The target is a peptidoglycan binding-like domain-containing protein from an unclassified Streptomyces.

Target sequence: MTLSYGDEGPEVEDLQWRLRAAWVYFGPVDGRYGNKVREAVREFQRWRSIQGDPLGVYGPSTRAALEGEQSGN

Starting nanobody binder, numbered sequentially along the chain: QVQLVESGGGMVQPGGSLRLSCAASGFTFDDYSMHWVRRAPGKGPEWVSTITMSGEFTYYADSVKGRFTISRDNAKNTLYLQMNSLKPEDTALYYCAKKDKDRRGNGIGALYWGQGTQVTVSS

The predicted pose of the binder on its target:
């Protein structure tokens, strides 16, 4: 599921934890996709050169890459 | 080759101020959030502060919020930490850090660190 600015809920909360683990997000884990989450997603996309999603939007390409950062468990 | 060189540490009395600098080279500085991490004697590393690529957002550990200010000058490839109202508990080796592009995994140990600059706060 694609997440973007204004979305709320458990999937946003999971995203916030993943972004914190990737060291691009240090705001609250409150399940709210605000400006801080959007900036963190944008940074991750630039850092990993994600090409398939709009900047600041947590789409399929960004999700696959971010989940891949943590699949080494 | 990535280099992060911290400076500006020293000895200061409680209540004093110091300004740390971190000179960055070997990578595109403004493509990275930058962090300050500290290691007190006999303790593991502690995250202190983060600033986003453009400097639009800053974040602080609760223990330093209101006293420390992180900033960056992307034109000079330099990260700063202004430390005011210093306490003995702030005594530590302070590192600037960035995400290591070649490492995966969680937490503070996956960052690339400089050599650190010592801050000592005592009477």

All structures and binding outcomes here are predictions drawn from a computed model of the interface, and none has been measured.

Problem. Glu56, in the binder's CDR2, lies near the target's Glu39, which is also negatively charged. What does Glu56→Asp do to predicted affinity?

Solution. Predicted affinity is about the same, and the parent sequence is kept. Asp56 is still near target Glu39, so shortening the side chain probably leaves any repulsion in place. The backbone of binder Arg103 gains a hydrogen bond to target Arg48, without evident benefit.

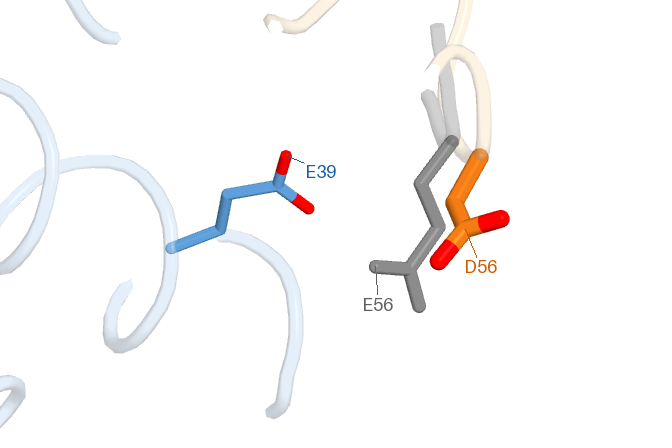
Glu56→Asp beside target Glu39, with the old side chain in gray, the new one in orange and the target in blue. Each close-up shows one of several predicted models, with close polar atoms joined by dashes; the text counts only contacts that most of the models share.

Problem. Binder Tyr59, in CDR2, rests against the target's Phe26, Gly27 and Lys36. How does a candidate with Tyr59→Asp fare?

Solution. It is predicted to bind far more weakly and is set aside. It cannot be placed reliably on the target, so its contacts are unknown. A short, charged side chain is probably a poor substitute for a ring covering target Phe26, even with a lysine nearby.

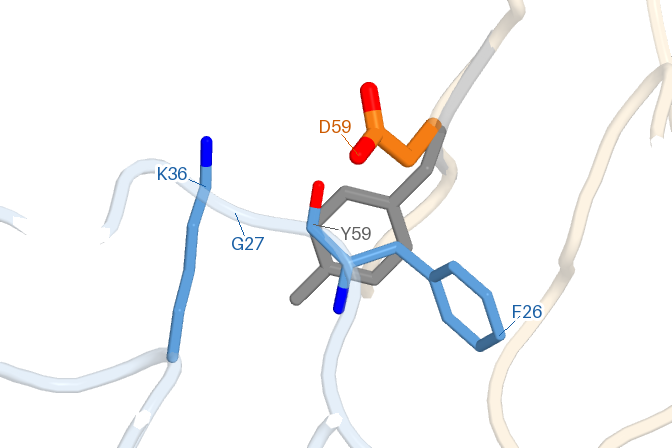
Tyr59→Asp laid onto the parent's pose, with target Phe26, Gly27 and Lys36.

Problem. Binder Lys99, in CDR3, lies against the target's Trp47. What follows from Lys99→Pro?

Solution. Predicted affinity is lower, and the mutation is dropped. The model finds no trustworthy bound arrangement. Proline restricts the backbone and lacks an amide hydrogen, so it may distort the base of CDR3.

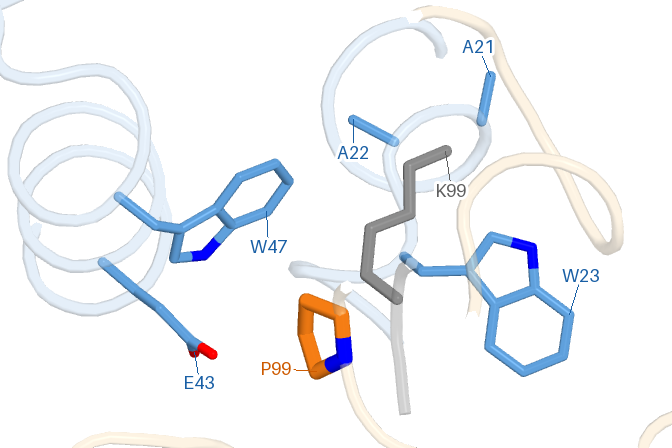
Lys99→Pro with target Ala21, Ala22, Trp23, Glu43 and Trp47.

Problem. What if that same binder lysine, in contact with target Trp47, undergoes Lys99→Thr?

Solution. Predicted affinity is essentially unchanged, so lysine stays. Thr99 touches target Trp23 as well as target Trp47. Binder His35 hydrogen-bonds to the backbone of Trp23, binder Val37 touches that tryptophan, and the binder's Arg103 backbone bonds to target Arg48. The positive charge appears dispensable, which supports a backbone explanation for the proline result.

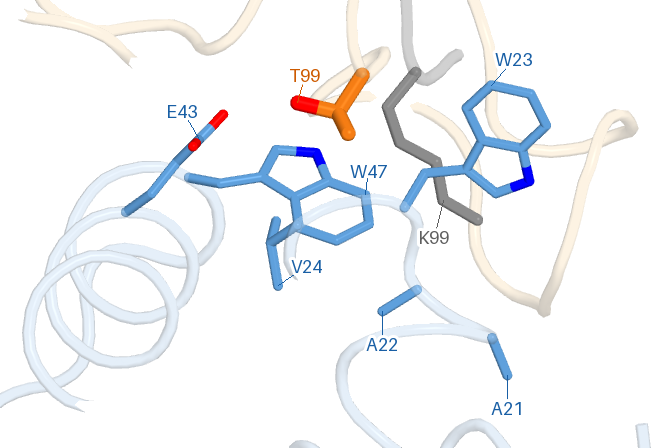
Lys99→Thr with target Ala21, Ala22, Trp23, Val24, Glu43 and Trp47.

Problem. Binder Ser33, in CDR1, hydrogen-bonds to target Glu43 through its backbone and its hydroxyl. What is the effect of Ser33→Gly?

Solution. The candidate is predicted to bind more tightly and becomes the parent sequence. Gly33 keeps the backbone bond. Binder Met53 now touches target Glu39, and the backbones of binder Asp100 and Arg103 bond to target Trp47 and Arg48, respectively. Removing the side chain may let the loops settle against the target, outweighing the lost hydroxyl bond.

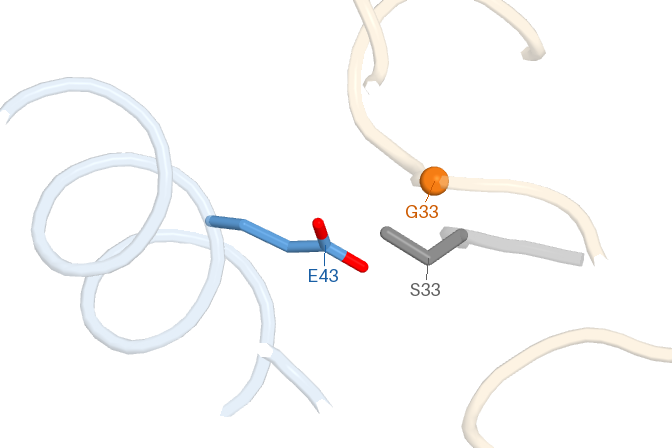
Ser33→Gly beside target Glu43.

Problem. Binder Gly33 meets target Glu43 through a backbone hydrogen bond. How does Gly33→Tyr compare with the parent sequence?

Solution. Predicted affinity is far lower, and glycine is retained. No dependable pose emerges from which to read contacts, but a bulky ring probably cannot fit where the backbone comes so close to the target.

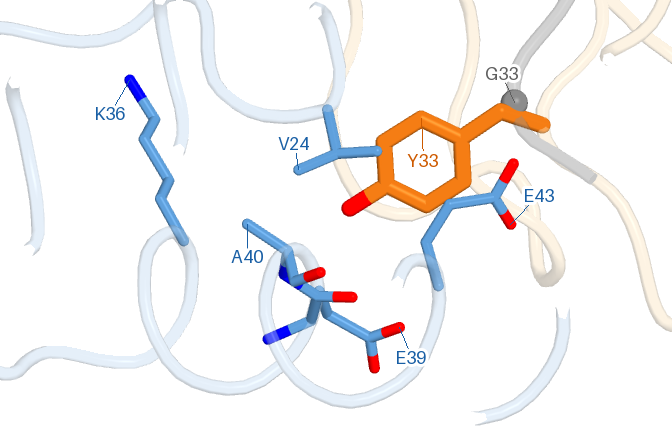
Gly33→Tyr with target Val24, Lys36, Glu39, Ala40 and Glu43.

Problem. Gly33→Lys puts a positive charge on the binder residue whose backbone bonds to the acidic target Glu43. What happens?

Solution. This candidate is predicted to bind much more weakly and is discarded. Its placement on the target is also uncertain. With glycine ahead of serine, and tyrosine and lysine far behind, space seems to matter more here than complementary charge.

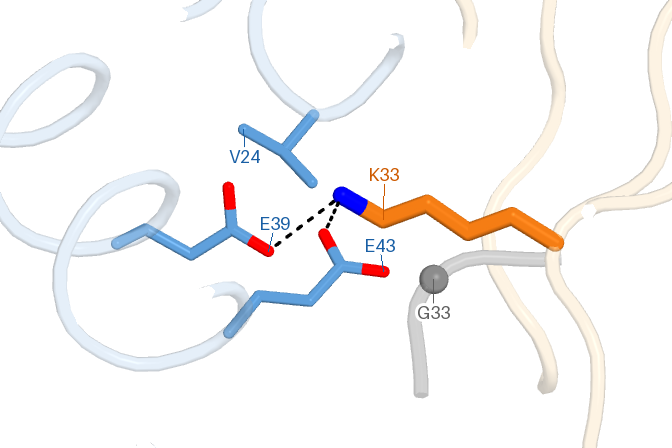
Gly33→Lys with target Val24, Glu39 and Glu43.

Problem. Binder His35, in CDR1, touches the target's aromatic Trp23 and Phe26. What does His35→Met do?

Solution. Predicted affinity is lower, so histidine remains. Met35 keeps Trp23 but loses Phe26, and binder Gly33 loses its bond to target Glu43. Binder Met53 trades its contacts with target Glu39 for a backbone bond to Glu43, while CDR3 gains contacts with target Ala21 and Trp23. The flat histidine ring may seat the aromatic patch better than a flexible chain does.

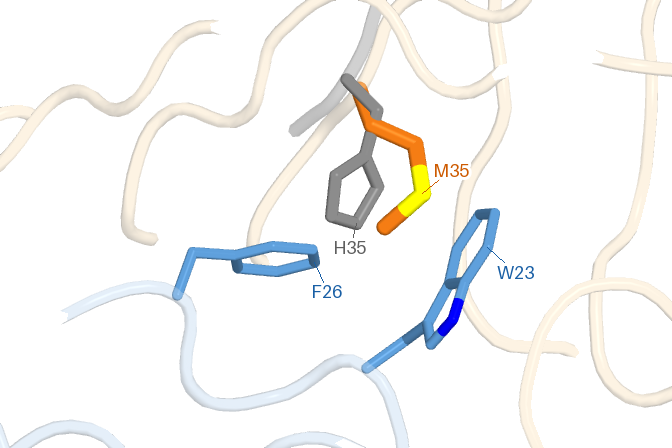
His35→Met with target Trp23 and Phe26.

Problem. Binder Ser54, in CDR2, hydrogen-bonds to target Glu39 with its backbone and side chain. How does Ser54→Tyr fare?

Solution. It is predicted to bind more weakly and is not carried forward. Tyr54 bonds to target Arg46 instead of Glu39. Binder Thr52 and Met53 lose their hydrogen bonds to Glu39 too, and packing against Arg46 passes from binder Asp31 to Met53. The small serine probably lets this turn cradle the carboxylate, an arrangement that tyrosine disrupts.

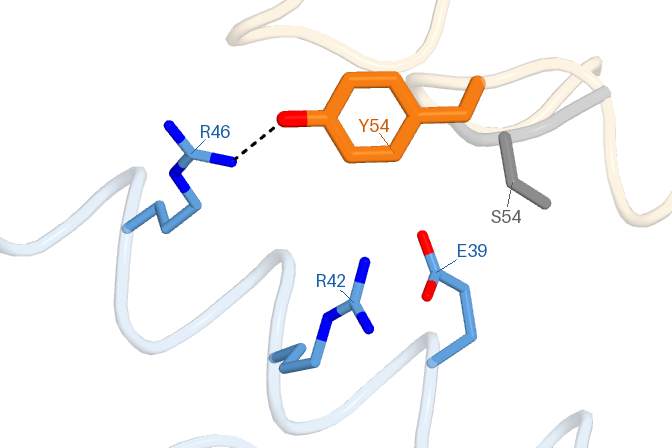
Ser54→Tyr with target Glu39, Arg42 and Arg46.

Problem. Binder Gly107, in CDR3, only grazes target Ala21 and Trp23. What comes of Gly107→Val?

Solution. Predicted affinity is lower, and the parent sequence stands. Val107 rests against target Trp23, so the contacts do not explain the decline. The loop may need a backbone shape that glycine adopts more easily.

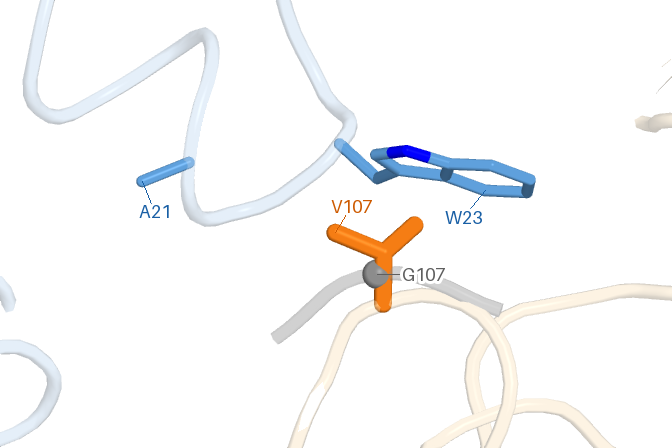
Gly107→Val with target Ala21 and Trp23.

Problem. Binder Met53, in CDR2, lies across Glu39, Arg42 and Glu43 on a target helix, and its backbone bonds to Glu39. What is the result of Met53→Glu?

Solution. The candidate is predicted to bind far more weakly and is dropped. Glu53 forms a salt bridge with target Arg46 and still touches Glu39, but its charge sits near those of Glu39 and Glu43. Repulsion and lost nonpolar packing probably outweigh the salt bridge.

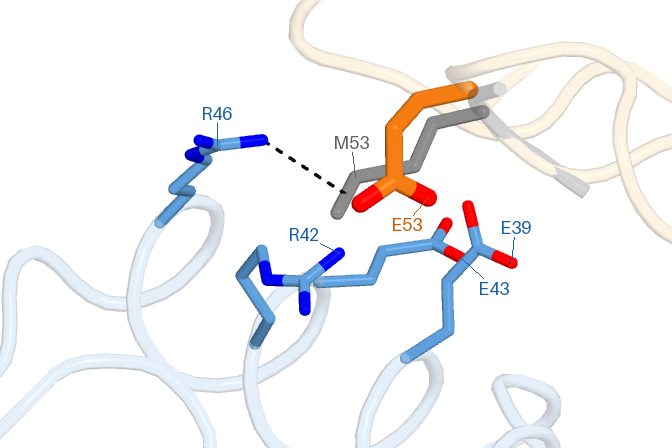
Met53→Glu with target Glu39, Arg42, Glu43 and Arg46.

Problem. In the current parent sequence, binder Tyr59 covers target Phe26 and Gly27. How does Tyr59→His compare?

Solution. Predicted affinity is lower, so tyrosine is kept. His59 touches Phe26 but not Gly27, and the binder's framework Trp47 also loses contact with Phe26. Taken with the larger penalty for aspartate, this suggests that a smaller, more polar ring supplies only part of the surface needed here.

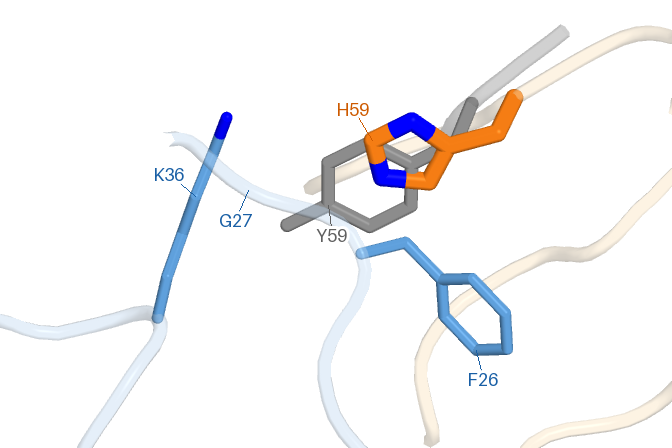
Tyr59→His with target Phe26, Gly27 and Lys36.

Problem. Binder Asn106, in CDR3, leans on target Ala21. What does Asn106→Gly do?

Solution. Predicted affinity is higher, and this candidate becomes the parent sequence. Gly106 forms a backbone-to-backbone hydrogen bond with Ala21, although binder His35 loses contact with target Trp23. Glycine's small size and flexibility probably let the main chain approach closely enough to bond.

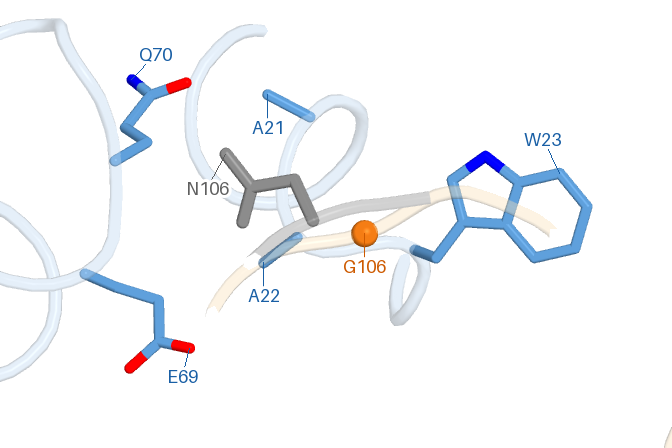
Asn106→Gly with target Ala21, Ala22, Trp23, Glu69 and Gln70.

Problem. Binder Met53 still spans target Glu39, Arg42 and Glu43. What happens with Met53→Asn, which brings a polar but uncharged side chain?

Solution. Predicted affinity is much lower, and methionine stays. Asn53 scarcely reaches the target helix. Binder Asp31 loses its salt bridge and packing with target Arg46, and binder Thr52 loses its bond to Glu39, although binder His35, Phe57 and Tyr59 gain contacts. Since a neutral replacement also fares badly, methionine's nonpolar bulk is probably what matters.

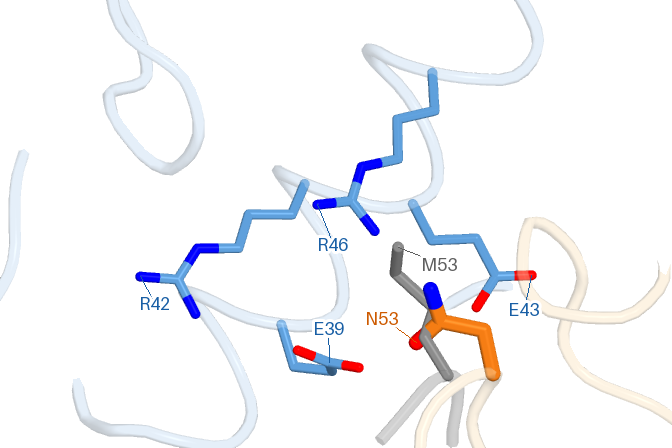
Met53→Asn with target Glu39, Arg42, Glu43 and Arg46.

Problem. Binder Arg103, in CDR3, makes a backbone hydrogen bond to target Arg48. What is the effect of Arg103→Met?

Solution. The candidate is predicted to bind about as tightly as the parent sequence, which is retained. Met103 makes the same bond. Because the main chain supplies the contact, the side chain's identity probably matters little.

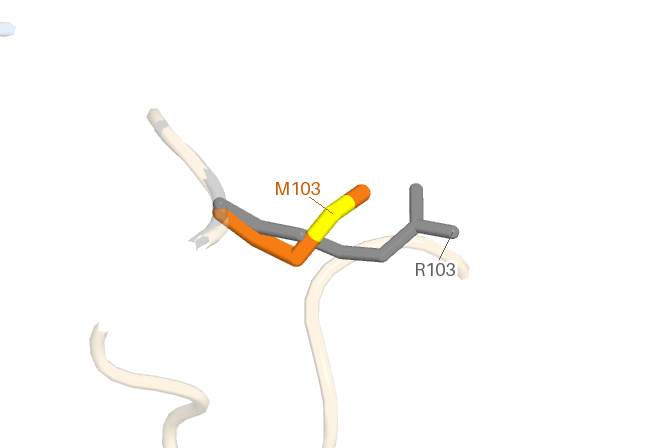
Arg103→Met, with no target residue near enough to be drawn.

Problem. The backbone of binder Asp100, in CDR3, hydrogen-bonds to target Trp47. How does Asp100→Gln fare?

Solution. It is predicted to bind more tightly and is adopted as the parent sequence. Gln100 keeps the bond, while binder His35 regains target Trp23 and binder Lys99 touches target Val24. The mutated residue's own contact does not explain the gain. A longer, neutral side chain may help indirectly by changing how the loop sits.

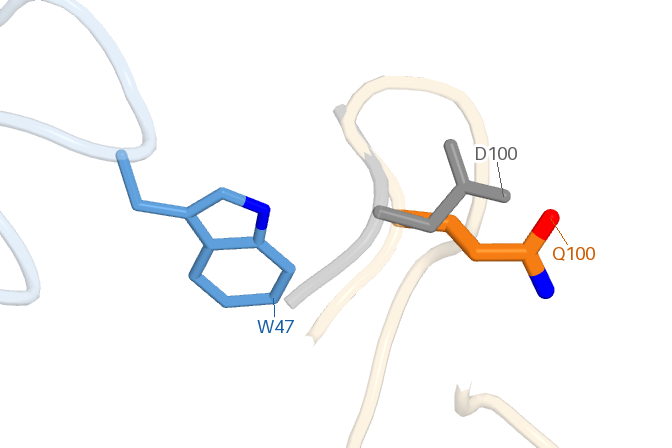
Asp100→Gln beside target Trp47.

Problem. Binder Met53 now rests on target Arg42 and Glu43. What follows from Met53→Leu?

Solution. Predicted affinity is about level, and the mutation is not kept. Leu53 touches target Glu39 and Glu43, and binder Tyr32 gains contact with target Trp47. Unlike glutamate or asparagine, leucine is hydrophobic, and it probably covers the carbon portions of the helix's charged side chains much as methionine does.

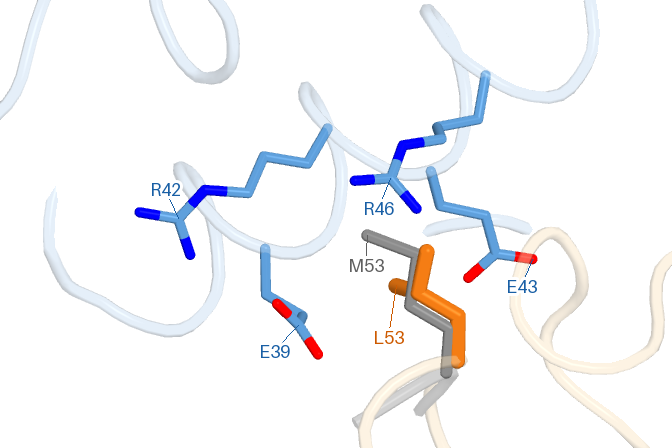
Met53→Leu with target Glu39, Arg42, Glu43 and Arg46.

Problem. Binder Ile108, in CDR3, sits against target Trp23. What does Ile108→Leu change?

Solution. Predicted affinity hardly moves, so isoleucine remains. Leu108 still touches Trp23. Binder Tyr32 and Met53 gain contacts with target Trp47 and Arg46, respectively, while binder Arg104 loses its packing against target Glu69. Either isomer seems to offer the tryptophan an adequate hydrophobic surface.

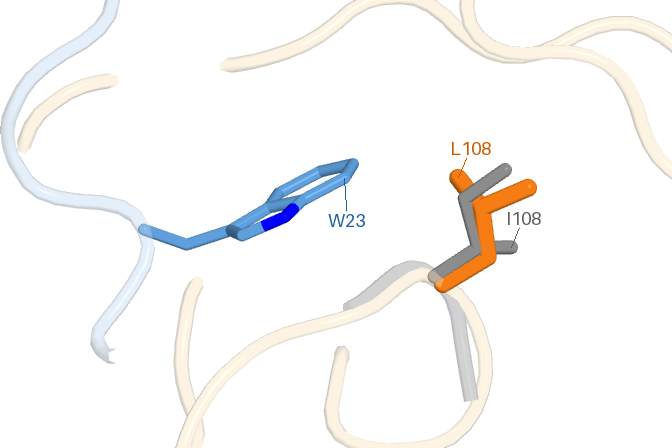
Ile108→Leu beside target Trp23.

Problem. Binder Thr52, in CDR2, touches target Glu39 and hydrogen-bonds to it. How does Thr52→Ser compare?

Solution. Predicted affinity is similar, and the parent sequence is unchanged. Ser52 preserves the bond and the packing, which suggests that the hydroxyl matters more than threonine's methyl group.

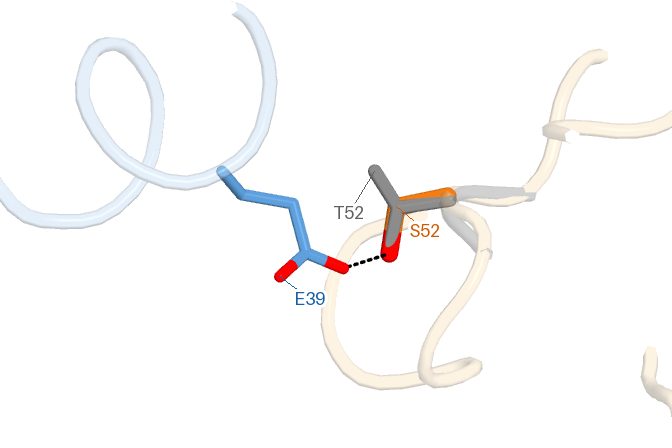
Thr52→Ser beside target Glu39.

The best design overall carries Ser33→Gly, Asn106→Gly and Asp100→Gln. It is predicted to bind far more tightly than the starting nanobody, and its interface is modelled with confidence.

Final sequence: QVQLVESGGGMVQPGGSLRLSCAASGFTFDDYGMHWVRRAPGKGPEWVSTITMSGEFTYYADSVKGRFTISRDNAKNTLYLQMNSLKPEDTALYYCAKKQKDRRGGGIGALYWGQGTQVTVSS

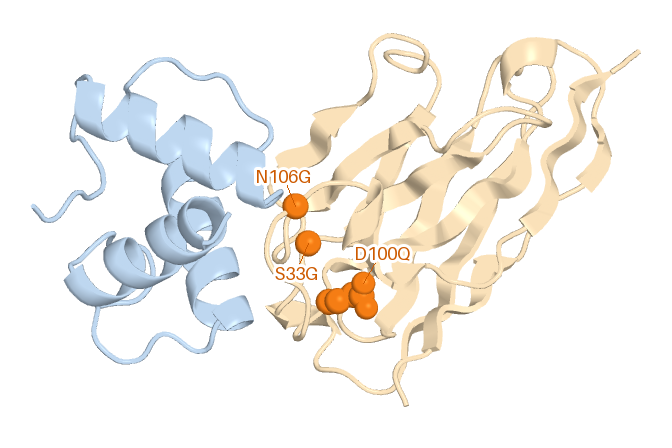
The whole final complex, with the target in pale blue, the binder in pale orange and the side chains that differ from the start as orange spheres.

Against this target, the predictions favor a binder that surrounds the target's Trp23 and Phe26 with rings and hydrophobic side chains. Binder His35, Trp47, Tyr59, Ile108 and Leu111 supply much of that surface. Histidine is preferred to methionine at position 35, and tyrosine to histidine or aspartate at 59, while 108 accepts isoleucine or leucine.

Along the target helix from Glu39 to Arg46, the predictions favor glycine at binder position 33 and methionine or leucine at 53. Small hydroxyl side chains at binder positions 52 and 54 bond to target Glu39, and binder Asp31 pairs with target Arg46. CDR3 engages the target largely through its backbone, and does best with glutamine at 100 and glycine at 106 and 107.

The binder substitutions to avoid, according to the predictions, are large side chains at 33 or 54, glutamate or asparagine at 53, proline at 99 and valine at 107. A nearby opposite charge on the target does not appear to make up for crowding or lost packing.